# Refining a nanobody against a TfoX N-terminal domain protein

The target is a TfoX N-terminal domain-containing protein from a Candidatus Rokubacteria bacterium, and the binder is a 113-residue nanobody. All structures here are predicted, and every verdict on binding is computed from their interfaces rather than measured.

Target sequence: MPAGAGVKWPPAPAALVRRFALATGRLRGVEARKMFGYPAVFVNGNMIAGLVRDRMAIRLAAGDRERFLVLPGATPFIAMKGRVMKQWAVVPPAMLKSPAQLGRWLTRALAHGRSLAPKPVRRSRAK

Starting nanobody: QVQLVESGGGLVQPGRSLRLSCAASGYTSDIVIMAWYRQAPGKQRELVASIFDDGITGYADSVKGRFTISRDNGKNTVYLQMNSLKPEDTAVYYCNVWPEDYWGQGTQVTVSS

Predicted complex (target, then binder):
Amino acid sequence: MPAGAGVKWPPAPAALVRRFALATGRLRGVEARKMFGYPAVFVNGNMIAGLVRDRMAIRLAAGDRERFLVLPGATPFIAMKGRVMKQWAVVPPAMLKSPAQLGRWLTRALAHGRSLAPKPVRRSRAK
Amino acid sequence: QVQLVESGGGLVQPGRSLRLSCAASGYTSDIVIMAWYRQAPGKQRELVASIFDDGITGYADSVKGRFTISRDNGKNTVYLQMNSLKPEDTAVYYCNVWPEDYWGQGTQVTVSS
């Protein structure tokens, strides 16, 4: 069937899904979910990392994000028409192959997620 | 904080059309994927249609060819045009966005002869 025939997006590459699961599986106190068919992890109702198509996005505090974006191959996560997602960055391919480095940044993302206001209101619901 | 408010539901006869709207308030342009879900009584919530930040759309097989998702960047609004409605389309319809996991009250669509 042509693209757009069903709801399912193209799945993330299997290697990326495996690396994401291994790296995020070491985090304590996170809830794993799927959003729009892509793996993601949450703390207190706030997403801290997730896959979108063939990329991994990570949510960081402003200072950590500034340091992250200096790394080779790291980029801002850009939403529709060039708008930059303020708390988000795209994990560079080289880091996906470095479990220790990725793990350190995920620990920073978890700390940031824990600092955000919890989402206890019924306006948010996991699927 | 983003808040999502669905509207446009109602009671219609089979074969008729409705257009749903989802308005984002508090929106700051951090939305990558916008989607419509629905939940019929006694059933799990299901993804109906989605639109990605590069304009690519996806549809559930049950609505393909009848429903169209679109978005108005100037109004931070996503729409679901629902044509040729059937009784099995009866549900509460919700919008949702990535990476924020917000759900509103939804809007009821009832298709009955």

Residues are numbered sequentially along each chain, without an antibody numbering scheme.

## The starting interface

The nanobody engages all three binding loops. In CDR1, Val32 rests on target Phe77 and Met85. In CDR2, Phe52 lies against target Trp9 and Arg53, and Asp54 forms a salt bridge with that arginine. CDR3 sets Trp98 and Pro99 into a hydrophobic patch around target Met47, while Glu100 and Asp101 pair with basic residues nearby. Binder Ile33, Ala35, Tyr37 and Leu47 surround target Phe36.

This design is the first lead, and each variant is built on the current lead and compared with it.

## The hydrophobic face and its rim

The variant with Val32Asp and Ile56Ser is predicted to be a worse binder. It has no reliable pose, so only the old contacts can guide us. Ile56 only grazes target Arg53, but Val32 sits against target Phe77 and Met85, where burying a charge may be costly.

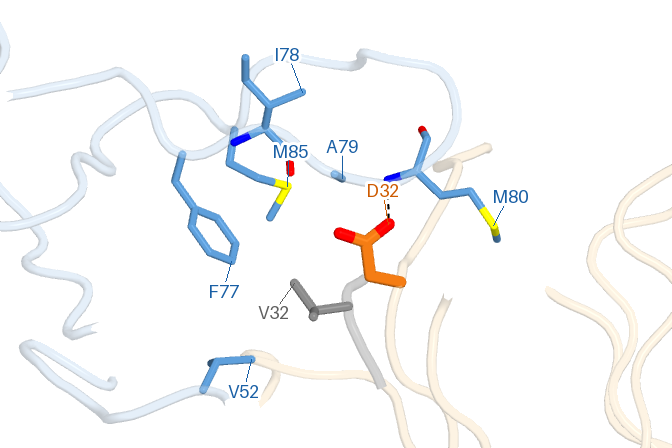
Val32Asp near target Phe77 and Met85, with the old side chain gray, the new one orange and target residues blue. These views use one predicted model apiece and draw its polar contacts as dashes; the text counts only contacts that most of the models share.

With Phe52Leu and Asp101Met, predicted affinity comes out behind the current lead. Again the placement is uncertain. Leucine removes the ring lying on target Trp9, and methionine cannot reproduce the salt bridge to target Arg33. Either could matter.

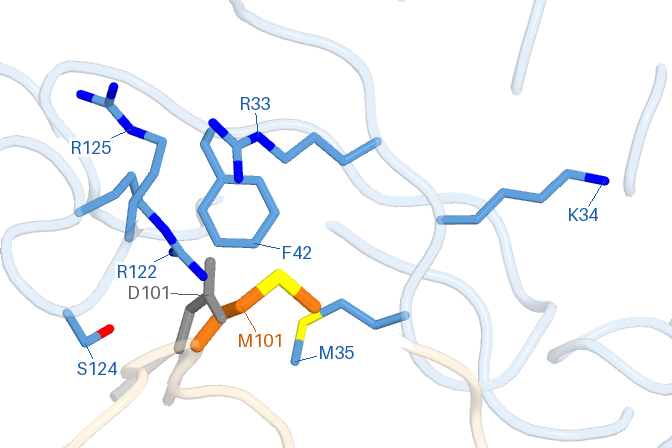
Asp101Met near target Arg33, Met35 and Phe42.

The predicted effect of Phe52Met with Asp53Trp is stronger binding. Asp53 packed only on target Met80, whereas tryptophan also reaches target Val52, Arg55 and Ala79. Met52 keeps target Arg53 and picks up Tyr38. The pose shifts, and binder Ile31 gains a backbone hydrogen bond to target Met80. A broad ring plausibly suits this largely nonpolar surface, though the mutations share the credit. This variant becomes the lead.

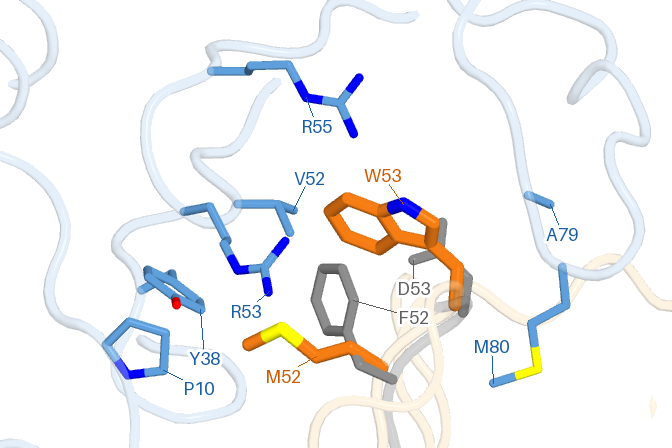
Asp53Trp and Phe52Met with target Tyr38, Val52, Arg53, Arg55, Ala79 and Met80.

## Around target Trp9 and Phe36

One would expect the Ser50Gly, Asn96Trp variant to bind more weakly than the current lead. Glycine gives up the hydrogen bond to target Trp9. Trp96 packs on target Met35 and Phe36, which asparagine only brushed, but binder Trp98 loses target Phe36 and Phe77. The new ring may be crowding its neighbor.

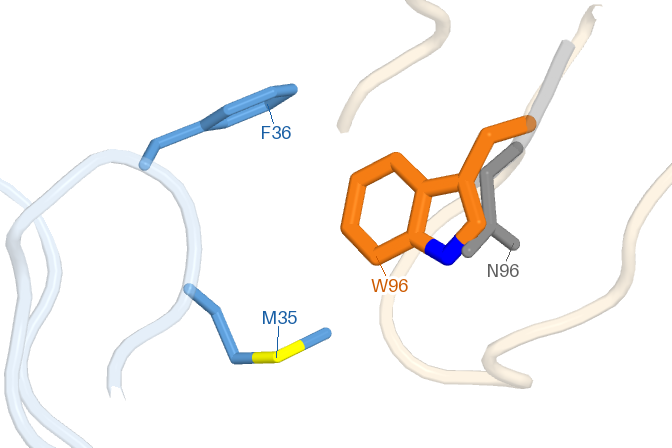
Asn96Trp beside target Met35 and Phe36.

Met34Thr with Ser50Gly is predicted to be favorable. Position 34 has no steady target contact before or after, and Gly50 again drops the bond to target Trp9. The pose shifts: binder Ile33 meets target Trp9 and binder Leu47 meets target Val7, while Ile31 lets go of target Met80. Glycine is evidently tolerated, which casts suspicion on Trp96 in the previous variant. Both mutations are kept.

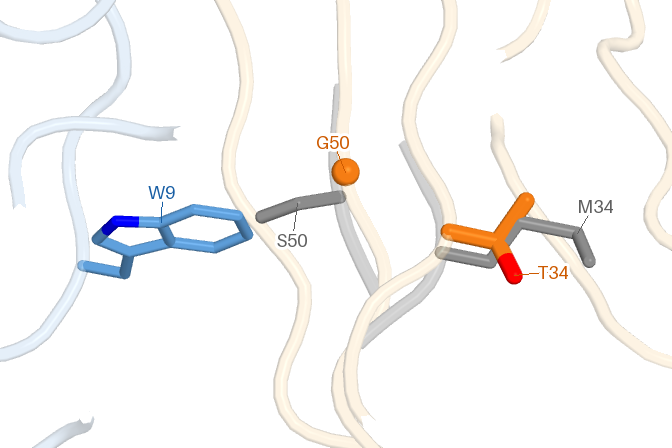
Ser50Gly and Met34Thr, shown with target Trp9.

## Across the three loops

Thr28Ile, Val32Gly and Tyr102Trp together are expected to make a better binder. Ile28 comes just within reach of target Arg83, and Trp102 rests on target Lys119 as tyrosine did. Gly32 gives up valine's packing, but binder Trp53 now reaches target Phe77, perhaps using the vacated space. If so, the earlier aspartate at position 32 more likely suffered from its charge than from the loss of valine. All three mutations carry forward.

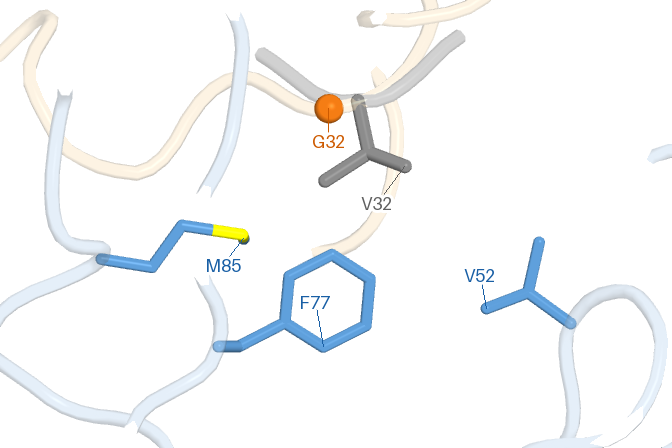
Val32Gly near target Val52, Phe77 and Met85.

With Met52Ile, Pro99Leu and Glu100Trp, computed affinity falls far behind the current lead. No dependable pose emerges. The mutations disturb methionine's fit against target Trp9 and Tyr38, proline's seat on target Met47, Met85 and Trp88, and glutamate's salt bridge to target Arg59. Their costs cannot be separated.

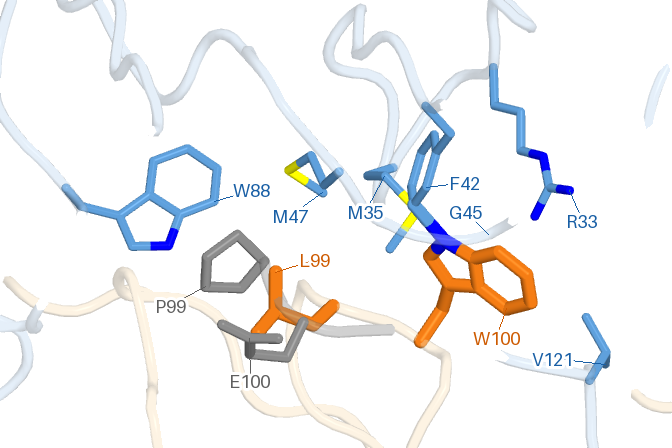
Pro99Leu and Glu100Trp near target Met35, Phe42, Met47 and Trp88.

Met52Phe with Trp53Asp, which restores the starting residues, is predicted to weaken binding. Phe52 touches more of the target than methionine did, and Asp53 forms a salt bridge to target Arg55. However, tryptophan's broad packing shrinks to target Ala79 alone, the pose shifts, and binder Glu100 loses target Arg59. The new charge pair apparently does not repay those losses.

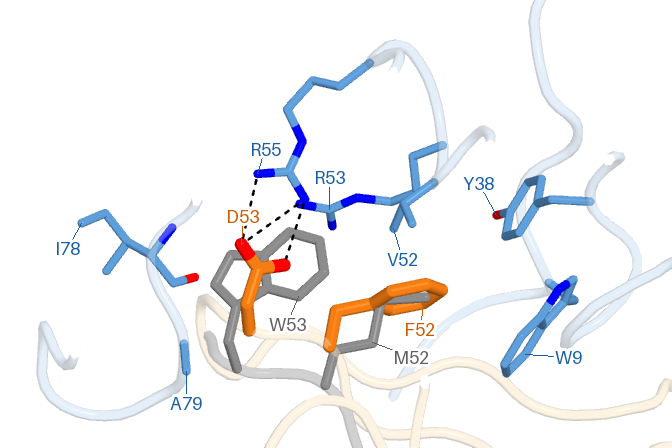
Trp53Asp and Met52Phe with target Trp9, Tyr38, Arg53, Arg55 and Ala79.

The Gly50Val, Gly58Ala, Val97Ala variant is expected to bind much more weakly than the current lead. Both former glycines now pack on target Trp9, while position 97 stays at the margin of target Met35. Binder Glu100 loses a hydrogen bond to target Gln87, but the contacts hardly explain so large a drop. Space beside Trp9 may be tight.

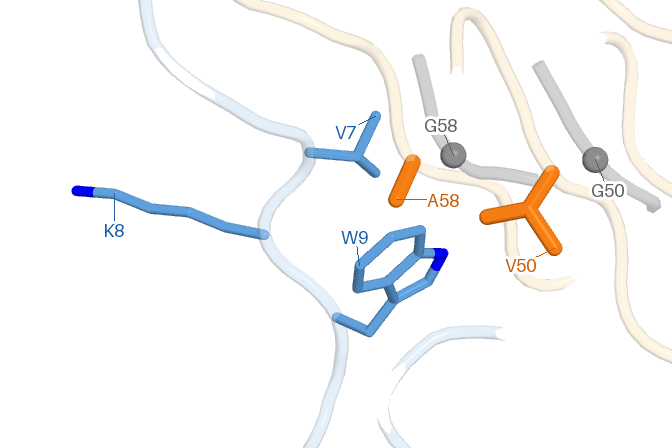
Gly58Ala and Gly50Val beside target Val7, Lys8 and Trp9.

Tyr27Glu with Met52Ile is predicted to be strongly unfavorable. Tyr27 packed on target Gln87, while glutamate finds no steady partner. Ile52 loses target Tyr38, and binder Trp53 loses target Met80. A branched side chain may lack the reach of flexible methionine.

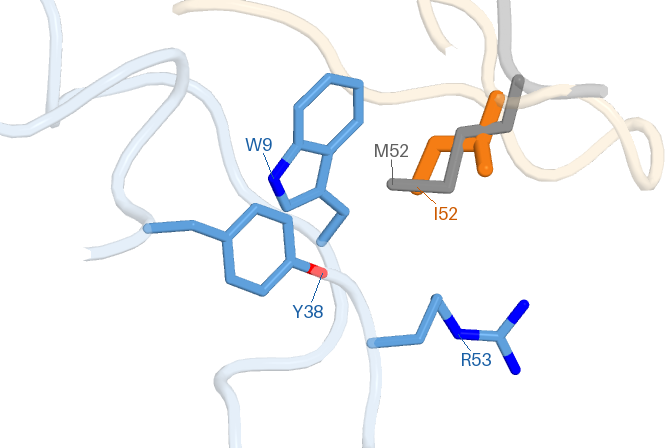
Met52Ile with target Trp9, Tyr38 and Arg53.

## CDR1, the basic edge and the neighboring loops

Combining Asp30Arg, Asp54Asn and Asn96Leu is predicted to give a far worse binder. Its position on the target is unresolved. Asp30 hydrogen-bonded to the backbone of target Lys86, and arginine would bring positive charge to an already basic edge. Asn54 forfeits the salt bridge to target Arg53, and Leu96 adds nonpolar bulk near target Phe36.

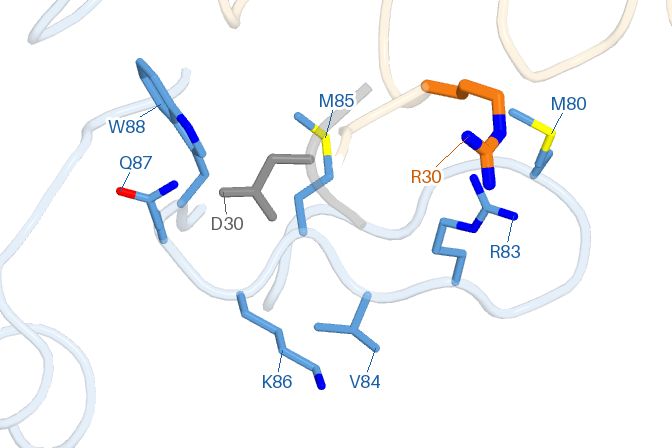
Asp30Arg near target Arg83, Met85, Lys86 and Gln87, with the variant laid onto the earlier design's pose.

With Ser29Asp and Asp30Asn, predicted affinity comes out ahead of the current lead. Ser29 lay against target Lys86, whereas aspartate forms a salt bridge with target Arg83. Asn30 loses target Gln87 but retains the packing on Met85 and the bond to the Lys86 backbone. The negative charge effectively moves one residue along, seemingly to a better spot. This variant takes the lead.

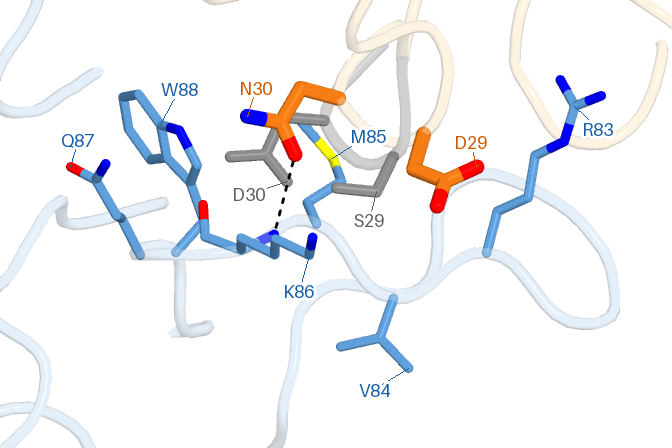
Asp30Asn and Ser29Asp along target Arg83, Met85, Lys86 and Gln87.

The computed effect of Ile33Gln with Tyr59Val is much weaker binding. Polar glutamine keeps target Phe36 but loses Trp9, and the backbone hydrogen bond from binder position 59 to target Lys8 disappears. Binder Asp29 gains a salt bridge to target Lys86, yet CDR1 loses packing on target Arg83. The gap between the target's aromatic rings may prefer a nonpolar residue.

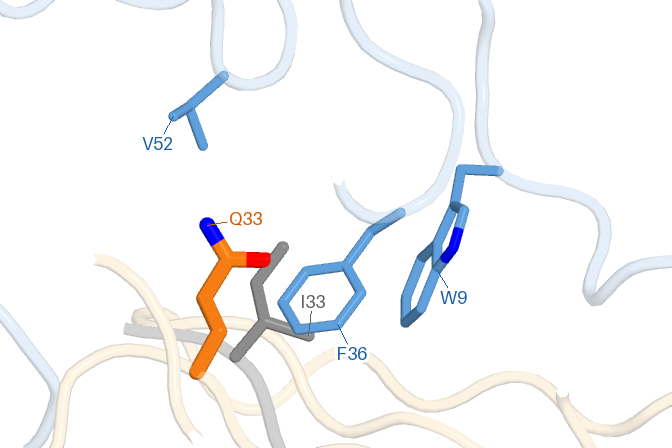
Ile33Gln near target Trp9, Phe36 and Val52.

One would expect the Gly58Gln, Asp101Pro variant to bind far less tightly than the current lead. Gln58 presses on target Trp9, and Pro101 keeps target Phe42 but loses Met35. The pose shifts and binder Asn30 loses its bond to target Lys86. Added bulk and a stiffened CDR3 could each be responsible.

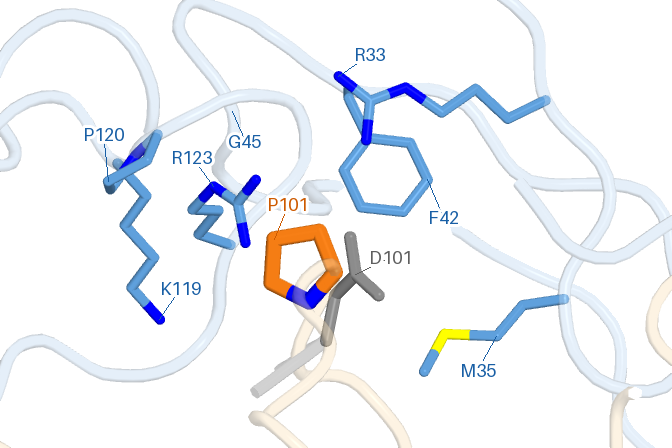
Asp101Pro near target Arg33, Met35 and Phe42.

Gly50Asp with Gly58Phe is modelled as highly unfavorable. Locally it looks attractive: Asp50 hydrogen-bonds to target Trp9, and Phe58 packs on target Lys8 and Trp9. Elsewhere, binder Tyr37 loses target Phe36 and binder Asn30 loses target Met85. Filling this space may keep the rest of the nanobody from seating.

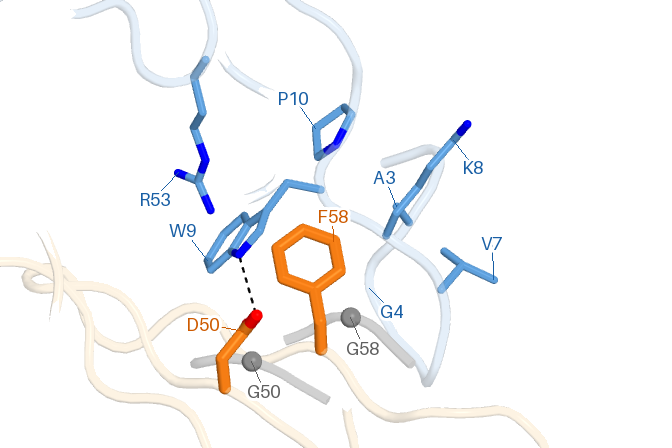
Gly58Phe and Gly50Asp with target Val7, Lys8 and Trp9.

The variant with Tyr27Ser, Ile28Ser and Ile31Leu is expected to be a much worse binder. Tyr27 skimmed target Lys86 and Ile28 packed on target Arg83, but neither serine holds a contact. Leu31 only brushes target Met80, and binder Asn30 loses its grip on target Met85 and Lys86. Small polar residues may leave CDR1 poorly supported.

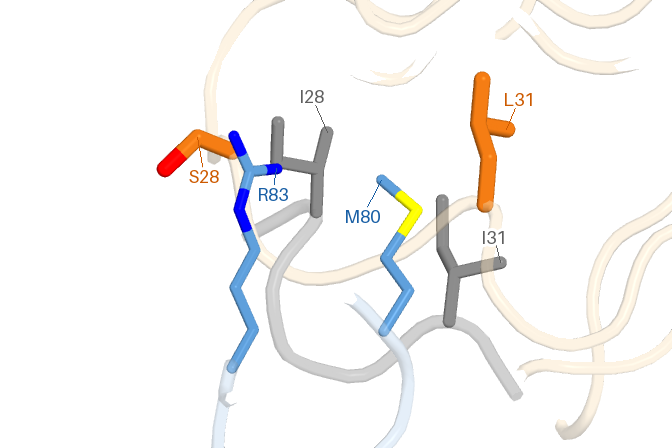
Ile31Leu and Ile28Ser near target Met80 and Arg83, with the old binder laid onto the new pose.

With Met52Tyr and Trp53Asp, computed affinity lands well behind the current lead. There is no trustworthy pose to inspect. As in the earlier reversal, tryptophan's packing on target Val52, Phe77 and Ala79 is put at risk, and tyrosine may fit poorly in methionine's place.

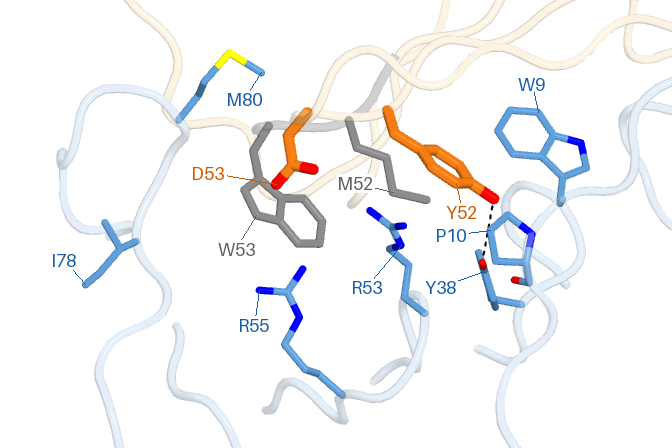
Met52Tyr and Trp53Asp near target Trp9, Tyr38, Arg53 and Arg55.

Tyr27Leu with Ile28Val is predicted to strengthen binding. Leu27 packs on target Lys86, which tyrosine only skimmed, while Val28 eases away from target Arg83. Binder Asp29 gains a salt bridge to target Lys86, and Asn30 packs on the same lysine. Leucine may suit that lysine's hydrocarbon stem. Both mutations are kept.

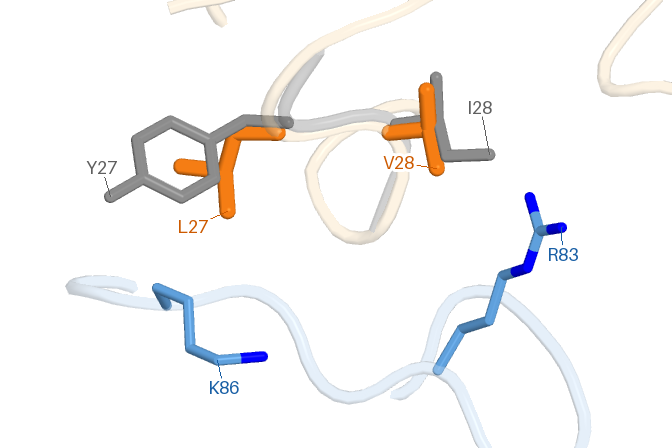
Tyr27Leu and Ile28Val beside target Arg83 and Lys86.

## What this target wants

That variant is the best overall, with a confidently modelled interface and far better predicted binding than the start. It carries Tyr27Leu, Thr28Val, Ser29Asp, Asp30Asn, Val32Gly, Met34Thr, Ser50Gly, Phe52Met, Asp53Trp and Tyr102Trp.

Final nanobody: QVQLVESGGGLVQPGRSLRLSCAASGLVDNIGITAWYRQAPGKQRELVAGIMWDGITGYADSVKGRFTISRDNGKNTVYLQMNSLKPEDTAVYYCNVWPEDWWGQGTQVTVSS

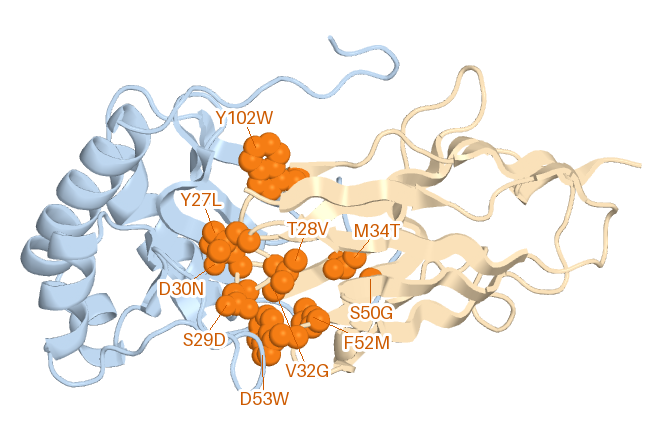
The final complex, with the target pale blue, the binder pale orange and side chains that differ from the start as orange spheres.

Mutations always came in groups, so preferences at single positions are inferences. The predictions favor a hydrophobic center: binder Trp98 and Pro99 on the patch around target Met35, Met47 and Met85, binder Ile33 and its framework neighbors on target Phe36, and flexible Met52 beside broad Trp53, spanning target Trp9, Tyr38, Val52 and Phe77.

At the rim they favor acidic binder residues facing basic target residues: Asp29 with Arg83 and Lys86, Asp54 with Arg53, Glu100 with Arg59, and Asp101 with Arg33. CDR1 also fares best with aliphatic residues at 27 and 28 and a small hydrogen-bonding residue at 30.

The predictions argue against enlarging binder Gly50 and Gly58 beside target Trp9, placing charge at 32 or 53, adding positive charge at 30, and putting bulky nonpolar residues at 96. A new local contact is worth having only if the rest of the interface stays seated.